# Side-chain replacements in a minibinder against a Streptomyces family I36 peptidase inhibitor

The target was a peptidase inhibitor of family I36 from Streptomyces.

Target sequence: MAGAWGVVGSAPAVSAEPGCEIRENSPHADWGGMSFPIDLYCTNTPGDVTSQSFFGSPVTGRMTKTTSWFVCWKIGAPHSGKNSVWYYTKGDEVVNNPGQQGWGYMPASALGTTKAPFPGLRKCSWG

Starting binder sequence: GLRAFLRGFLKYFRKIMEEMAELGQKLLDDSESTDEDIQEFLELLAEFIGDFVNENLYMYRRQERQERQQQ

In silico complex, binder last:
Amino acid sequence: MAGAWGVVGSAPAVSAEPGCEIRENSPHADWGGMSFPIDLYCTNTPGDVTSQSFFGSPVTGRMTKTTSWFVCWKIGAPHSGKNSVWYYTKGDEVVNNPGQQGWGYMPASALGTTKAPFPGLRKCSWG
Amino acid sequence: GLRAFLRGFLKYFRKIMEEMAELGQKLLDDSESTDEDIQEFLELLAEFIGDFVNENLYMYRRQERQERQQQ
């Protein structure tokens, strides 16, 4: 007697921890029209959102919220978190380059998790 | 246009490569670093360069579209 159809495995975990979770139903599109179907919703320290993944690049936005969404990760310059992971996001205020609509990067050290890159978030693809 | 794009690209590329070179030098100066650590750094560097180029090309194509729409 095989009742194999009655076994329901747990869904693979959307990564989560207190203050940070992957959300699979929160799509975003950036200033250039690139689509991001998944985000990381995570606590963060307020700070600058920079045009490129290093601190010397222009500040495009400001993140004033303490819980924000991040749509992909990439390797950038090393930062105080002792890794090179940066997250693509949109600041809640526009600073420079208004055509970029506040989009840019924040270092992983600004997020309220020690996981870098956060499991389940896609790596940024620009090509 | 394309000349202005290259000027901006070279400015940021030079700056970030200086930072990556400093990281590589620290790795060489570390008496505990291994060949495996050096390989990992080189792979990280290769990945970063590719992503940096691709991201800047994305930004350039967006800027070119905006310039055409200003006519």

All structures and outcomes here came from computational prediction rather than measurement, and real binding may differ.

## L23F and E55K

Together, the binder replacements L23F and E55K were predicted to be tolerated, and the starting design remained the running best. F23 rested against target P78, as leucine had. K55 lost the salt bridge to target K74 but kept the hydrogen bond to target Y105 and the contact with target W126. Binder D51 switched its salt bridge from target K123 to K74, which may have offset the charge reversal.

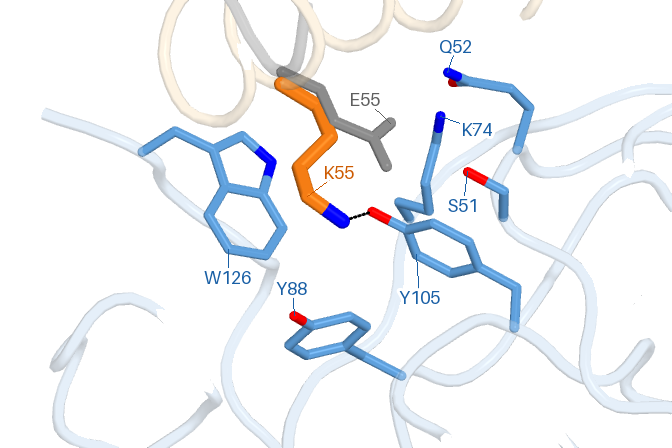
E55K is shown with the old side chain in gray, the new one in orange and target residues, including K74, Y105 and W126, in blue. These views use one predicted model apiece and draw its polar contacts as dashes; a bond that most other predictions lack is treated as absent in the text.

## I16A and N54D

With I16A and N54D, predicted affinity increased greatly, and this variant became the running best. In helix 1, A16 still touched target F54 but no longer reached A77. Binder E19 gained contacts with target F54 and F55, including a hydrogen bond to the F55 backbone. In helix 2, D54 only grazed target W126, against which asparagine had rested. The small alanine may have made room for E19, although neither replacement was tested alone.

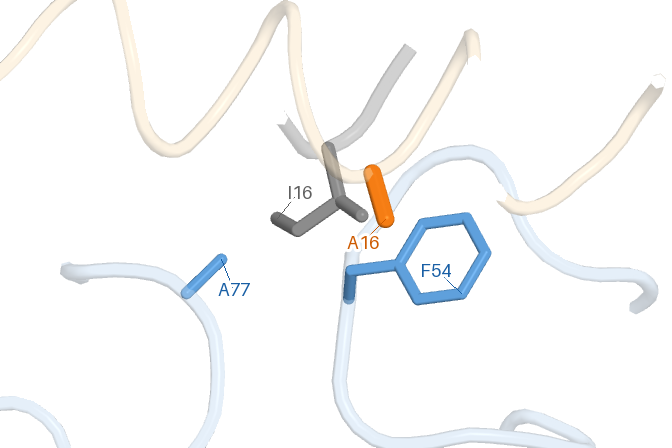
I16A is shown beside target F54 and A77.

## F48Y and Y58F

Predicted binding was much weaker with F48Y and Y58F, both in helix 2. Y48 retained the contacts with target I75 and G76 and added A77. F58, lacking a hydroxyl, lost the hydrogen bond to target D30 along with contacts to W31 and G32. Binder E19 also lost its hold on target F54 and F55. Either the added hydroxyl or the missing one could have been responsible.

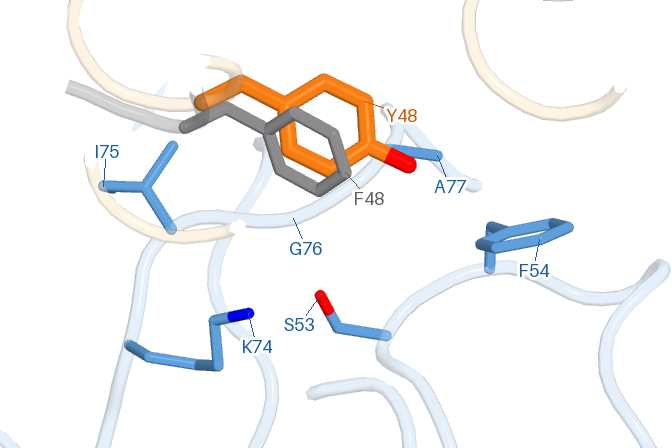
F48Y is shown with target residues including I75, G76 and A77.

## E55F

On its own, E55F was predicted to be highly damaging. The glutamate had paired with target K74, hydrogen-bonded to Y105 and lain against W126. Phenylalanine touched only target Q52, and the binder shifted on the target. Since lysine had been tolerated here, the loss of a long polar side chain seemed a likelier cause than the loss of negative charge alone.

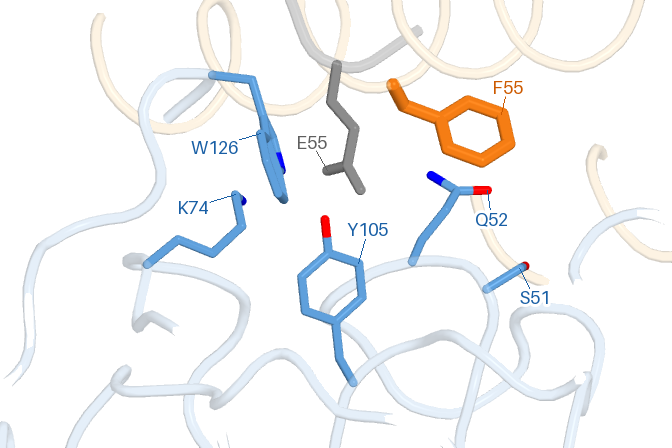
E55F is shown among target Q52, K74, Y105 and W126.

## Y12I and F52Y

Combining Y12I with F52Y sharply decreased predicted affinity. In helix 1, Y12 had spanned target F54, S57 and P58, whereas the shorter isoleucine missed S57. In helix 2, Y52 stayed against target Q52 but lost the phenylalanine's contact with target F54. Both replacements may have disturbed the fit around this target loop, and their effects could not be separated.

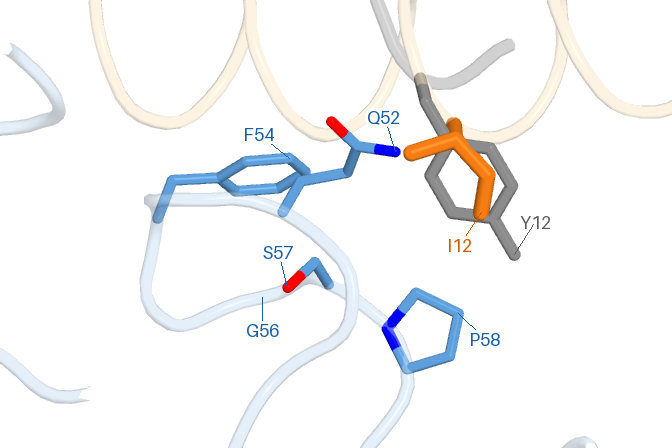
Y12I is shown with target loop residues including F54, S57 and P58.

## L44F

The single replacement L44F made predicted binding much weaker. Leucine at this helix 2 position had touched only target I75, while phenylalanine also reached G76, P78 and S84. However, binder E19 lost its contacts with target F55 and A77, including the hydrogen bond to the F55 backbone. The larger ring may have gained its contacts at the expense of the seating of helix 1.

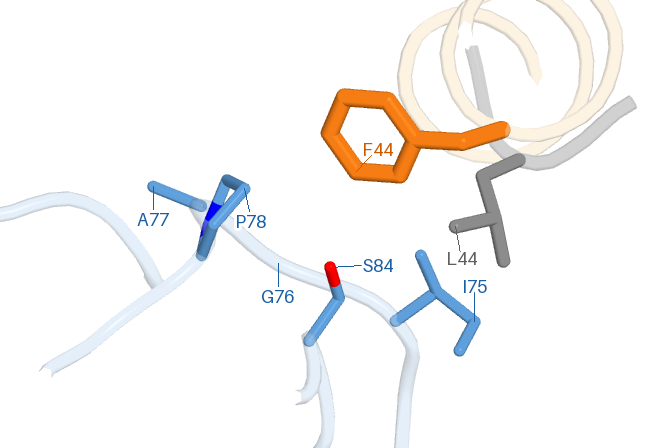
L44F is shown near target I75, G76, P78 and S84.

## F48I and E55D

The pair F48I and E55D was predicted to be very harmful. I48 still met target I75 and G76, and D55 preserved the salt bridge to target K74 and the hydrogen bond to Y105, adding another to W126. Farther away, binder E19 lost contact with target F55 and A77. Maintaining the local contacts with shorter side chains may have compromised the fit elsewhere.

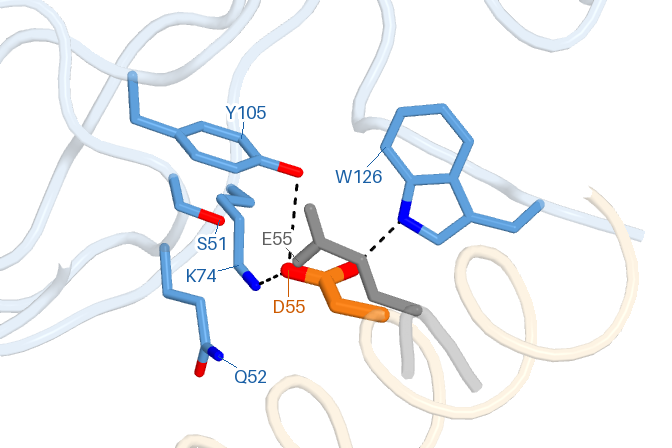
E55D is shown alongside target K74, Y105 and W126.

## Y12I and E19W

Y12I with E19W produced a large decrease in predicted affinity. E19 had hydrogen-bonded to the backbone of target F55 and G56. Tryptophan remained against target F55 and A77 but made neither bond. I12 kept target F54 and exchanged S57 and P58 for Q52. Losing the backbone bonds was plausibly costly, although Y12I may also have contributed.

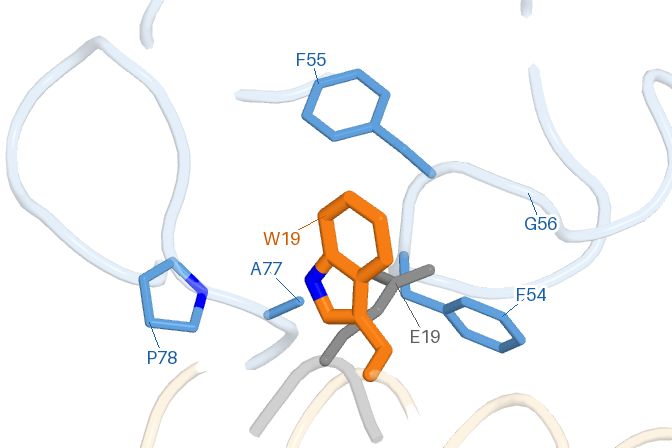
E19W is shown with target F54, F55, G56 and A77.

## E55V and M59L

The variant carrying E55V and M59L had far weaker predicted binding. In the running best, E55 had engaged target K74, Y105 and W126, and M59 had lain against target W31. The variant could not be placed reliably on the target, so its contacts offered no explanation, although a valine side chain cannot reproduce glutamate's polar bonds.

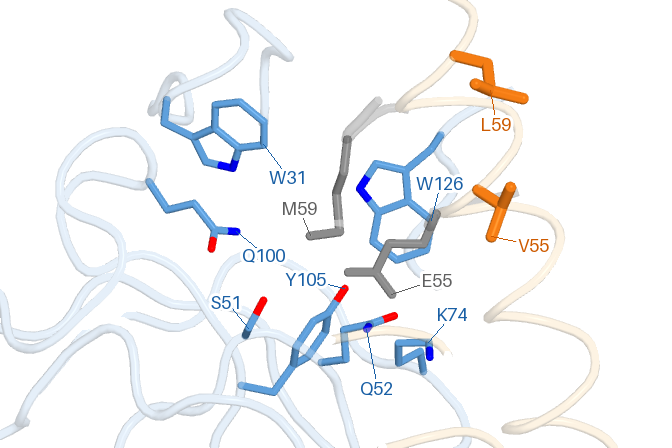
E55V and M59L are overlaid on the earlier design's pose, near target W31, K74, Y105 and W126.

## A16V and M20Q

A16V and M20Q, both in helix 1, were jointly predicted to be strongly damaging. V16 touched target F54, as alanine had, but Q20 only brushed target A77 and P78, whereas methionine had sat against A77. Binder E19 lost its contact with target F54 and its bond to the F55 backbone. Extra bulk at position 16, extra polarity at position 20, or both could have explained the result.

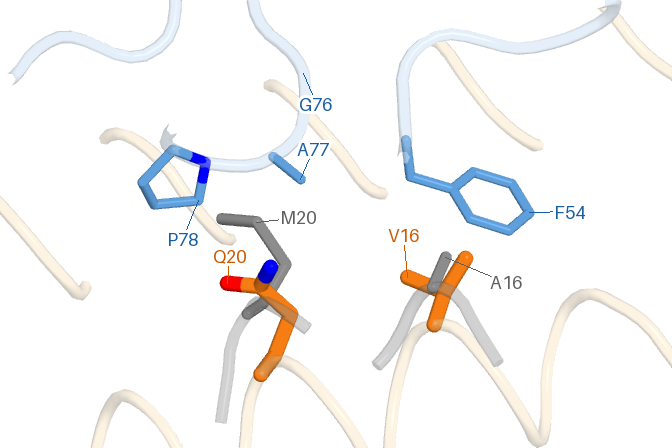
A16V and M20Q are shown beside target F54, G76, A77 and P78.

## F48P and E55G

Predicted affinity decreased steeply with F48P and E55G. P48 retained only a marginal contact with target I75, and G55 lost the bonds to target K74 and Y105. The binder shifted, moving its Y12 from target F54, S57 and P58 to G76 and A77. Proline and glycine both tend to destabilize helices, so helix 2 itself may also have suffered.

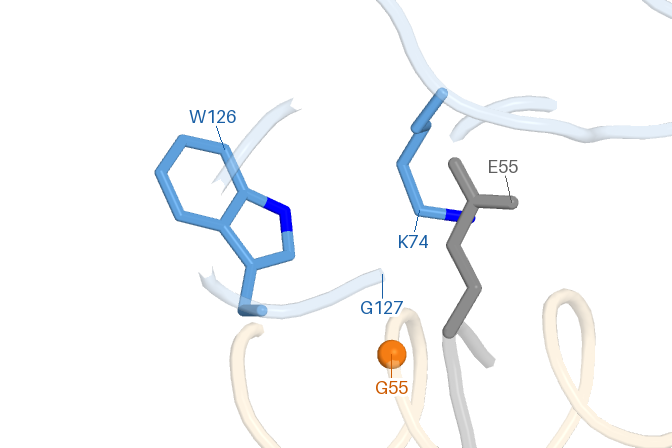
E55G is shown with the old binder overlaid on the new pose, near target K74, W126 and G127.

## G8R

G8R was predicted to be advantageous, and it joined I16A and N54D in the new running best. Neither glycine nor arginine at this helix 1 position made a consistent contact with the target, so contacts did not explain the gain. Arginine favors helices more than glycine does and may have steadied the binder's fold.

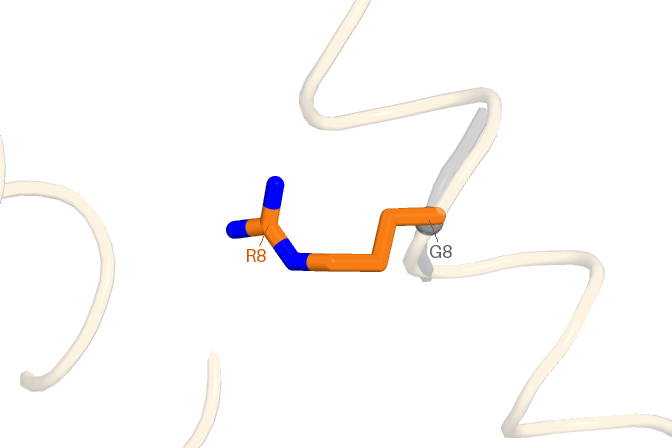
G8R is shown with no target residue close enough to be drawn.

## N56L and R65K

With N56L and R65K, predicted binding was much weaker than for the new running best. N56 had hydrogen-bonded to target Q52, which the nonpolar leucine merely grazed. Neither residue at position 65, late in helix 2, engaged the target consistently, although neighboring binder Q66 lost its bond to the backbone of target G99. The missing Q52 bond was the more direct explanation, but N56L was not tested alone.

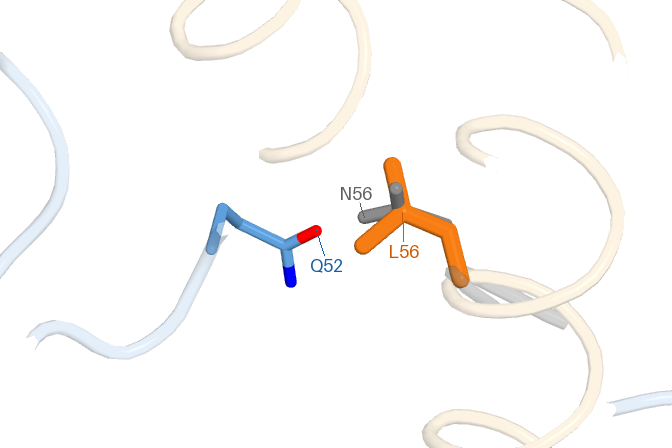
N56L is shown next to target Q52.

## M20V

M20V alone decreased predicted affinity. Methionine had rested against target A77, whereas valine made only glancing contact with A77 and P78. The short, branched side chain probably lacked the reach to fill this space.

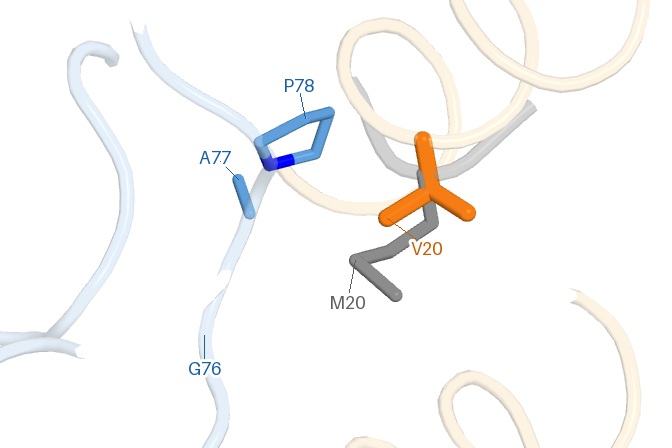
M20V is shown near target G76, A77 and P78.

## F48I and D54V

In combination, F48I and D54V were predicted to be severely harmful. I48 kept target G76 but lost I75. D54 had contacted target W126 and G127 in the running best, while valine scarcely reached W126. Binder Y12 also lost target F54 and S57. Both variants containing F48I fared poorly, suggesting a preference for phenylalanine, but each carried a second replacement.

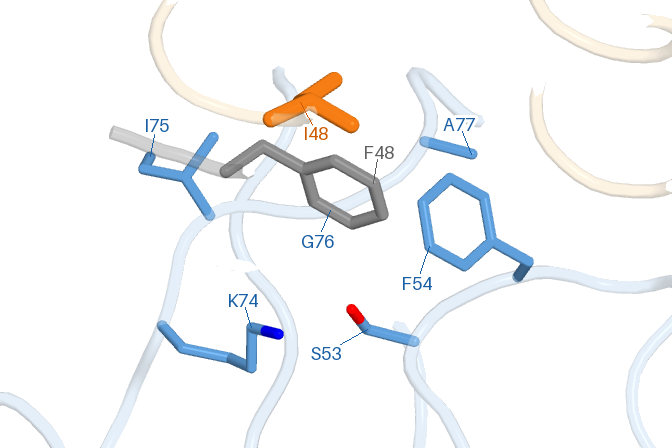
F48I is shown among target residues including F54, I75 and G76.

## L44I

L44I caused a large decrease in predicted affinity. Isoleucine kept the contact with target I75 and added S84, but binder Y12 lost target F54 and S57, and binder E19 lost target A77. As with L44F, a different shape at this position appeared to unsettle the contacts of helix 1.

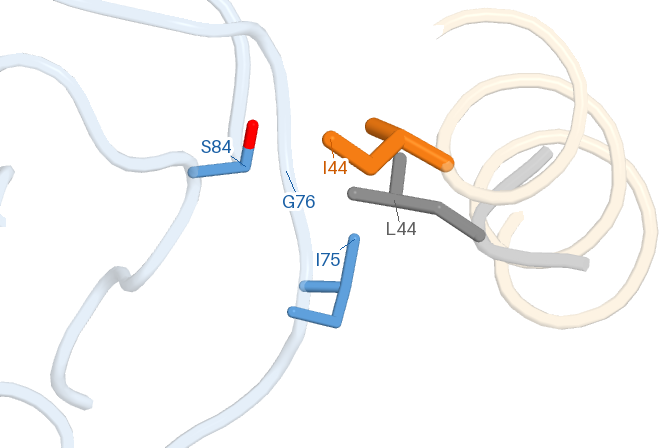
L44I is shown beside target I75, G76 and S84.

## Final design and target preferences

The best design overall carried G8R, I16A and N54D. Its predicted binding was much stronger than that of the starting design, and its interface was modelled with confidence.

Final binder sequence: GLRAFLRRFLKYFRKAMEEMAELGQKLLDDSESTDEDIQEFLELLAEFIGDFVDENLYMYRRQERQERQQQ

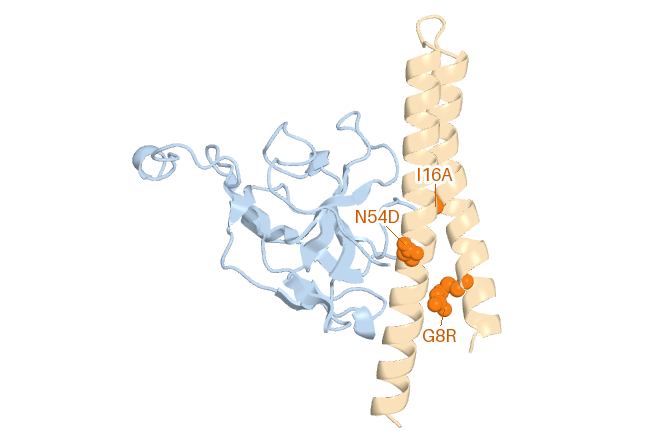
The final complex is shown with the target in pale blue, the binder in pale orange and the side chains that differ from the start as orange spheres.

In helix 1, the predictions favored an aromatic Y12 and a small A16 against target F54, with E19 hydrogen-bonding to the backbone of target F55 and G56. They also favored a long, nonpolar M20 against target A77, and arginine over glycine at position 8, outside the interface.

In helix 2, they favored nonpolar L44 and F48 against target I75, and a long polar side chain at position 55 reaching target Y105 and W126. The best design also had D54 beside target W126, with N56 and Y58 hydrogen-bonding to target Q52 and D30, respectively. Only positions 8, 20, 44 and 55 were varied alone, so the other preferences were less certain.

The predictions argued against phenylalanine or isoleucine at position 44, valine at 20 and phenylalanine at 55, and more tentatively against helix-breaking residues or the removal of hydrogen-bonding groups. Extra contacts at one position did not raise predicted affinity when binder Y12 or E19 loosened its hold on the target loop from F54 to P58.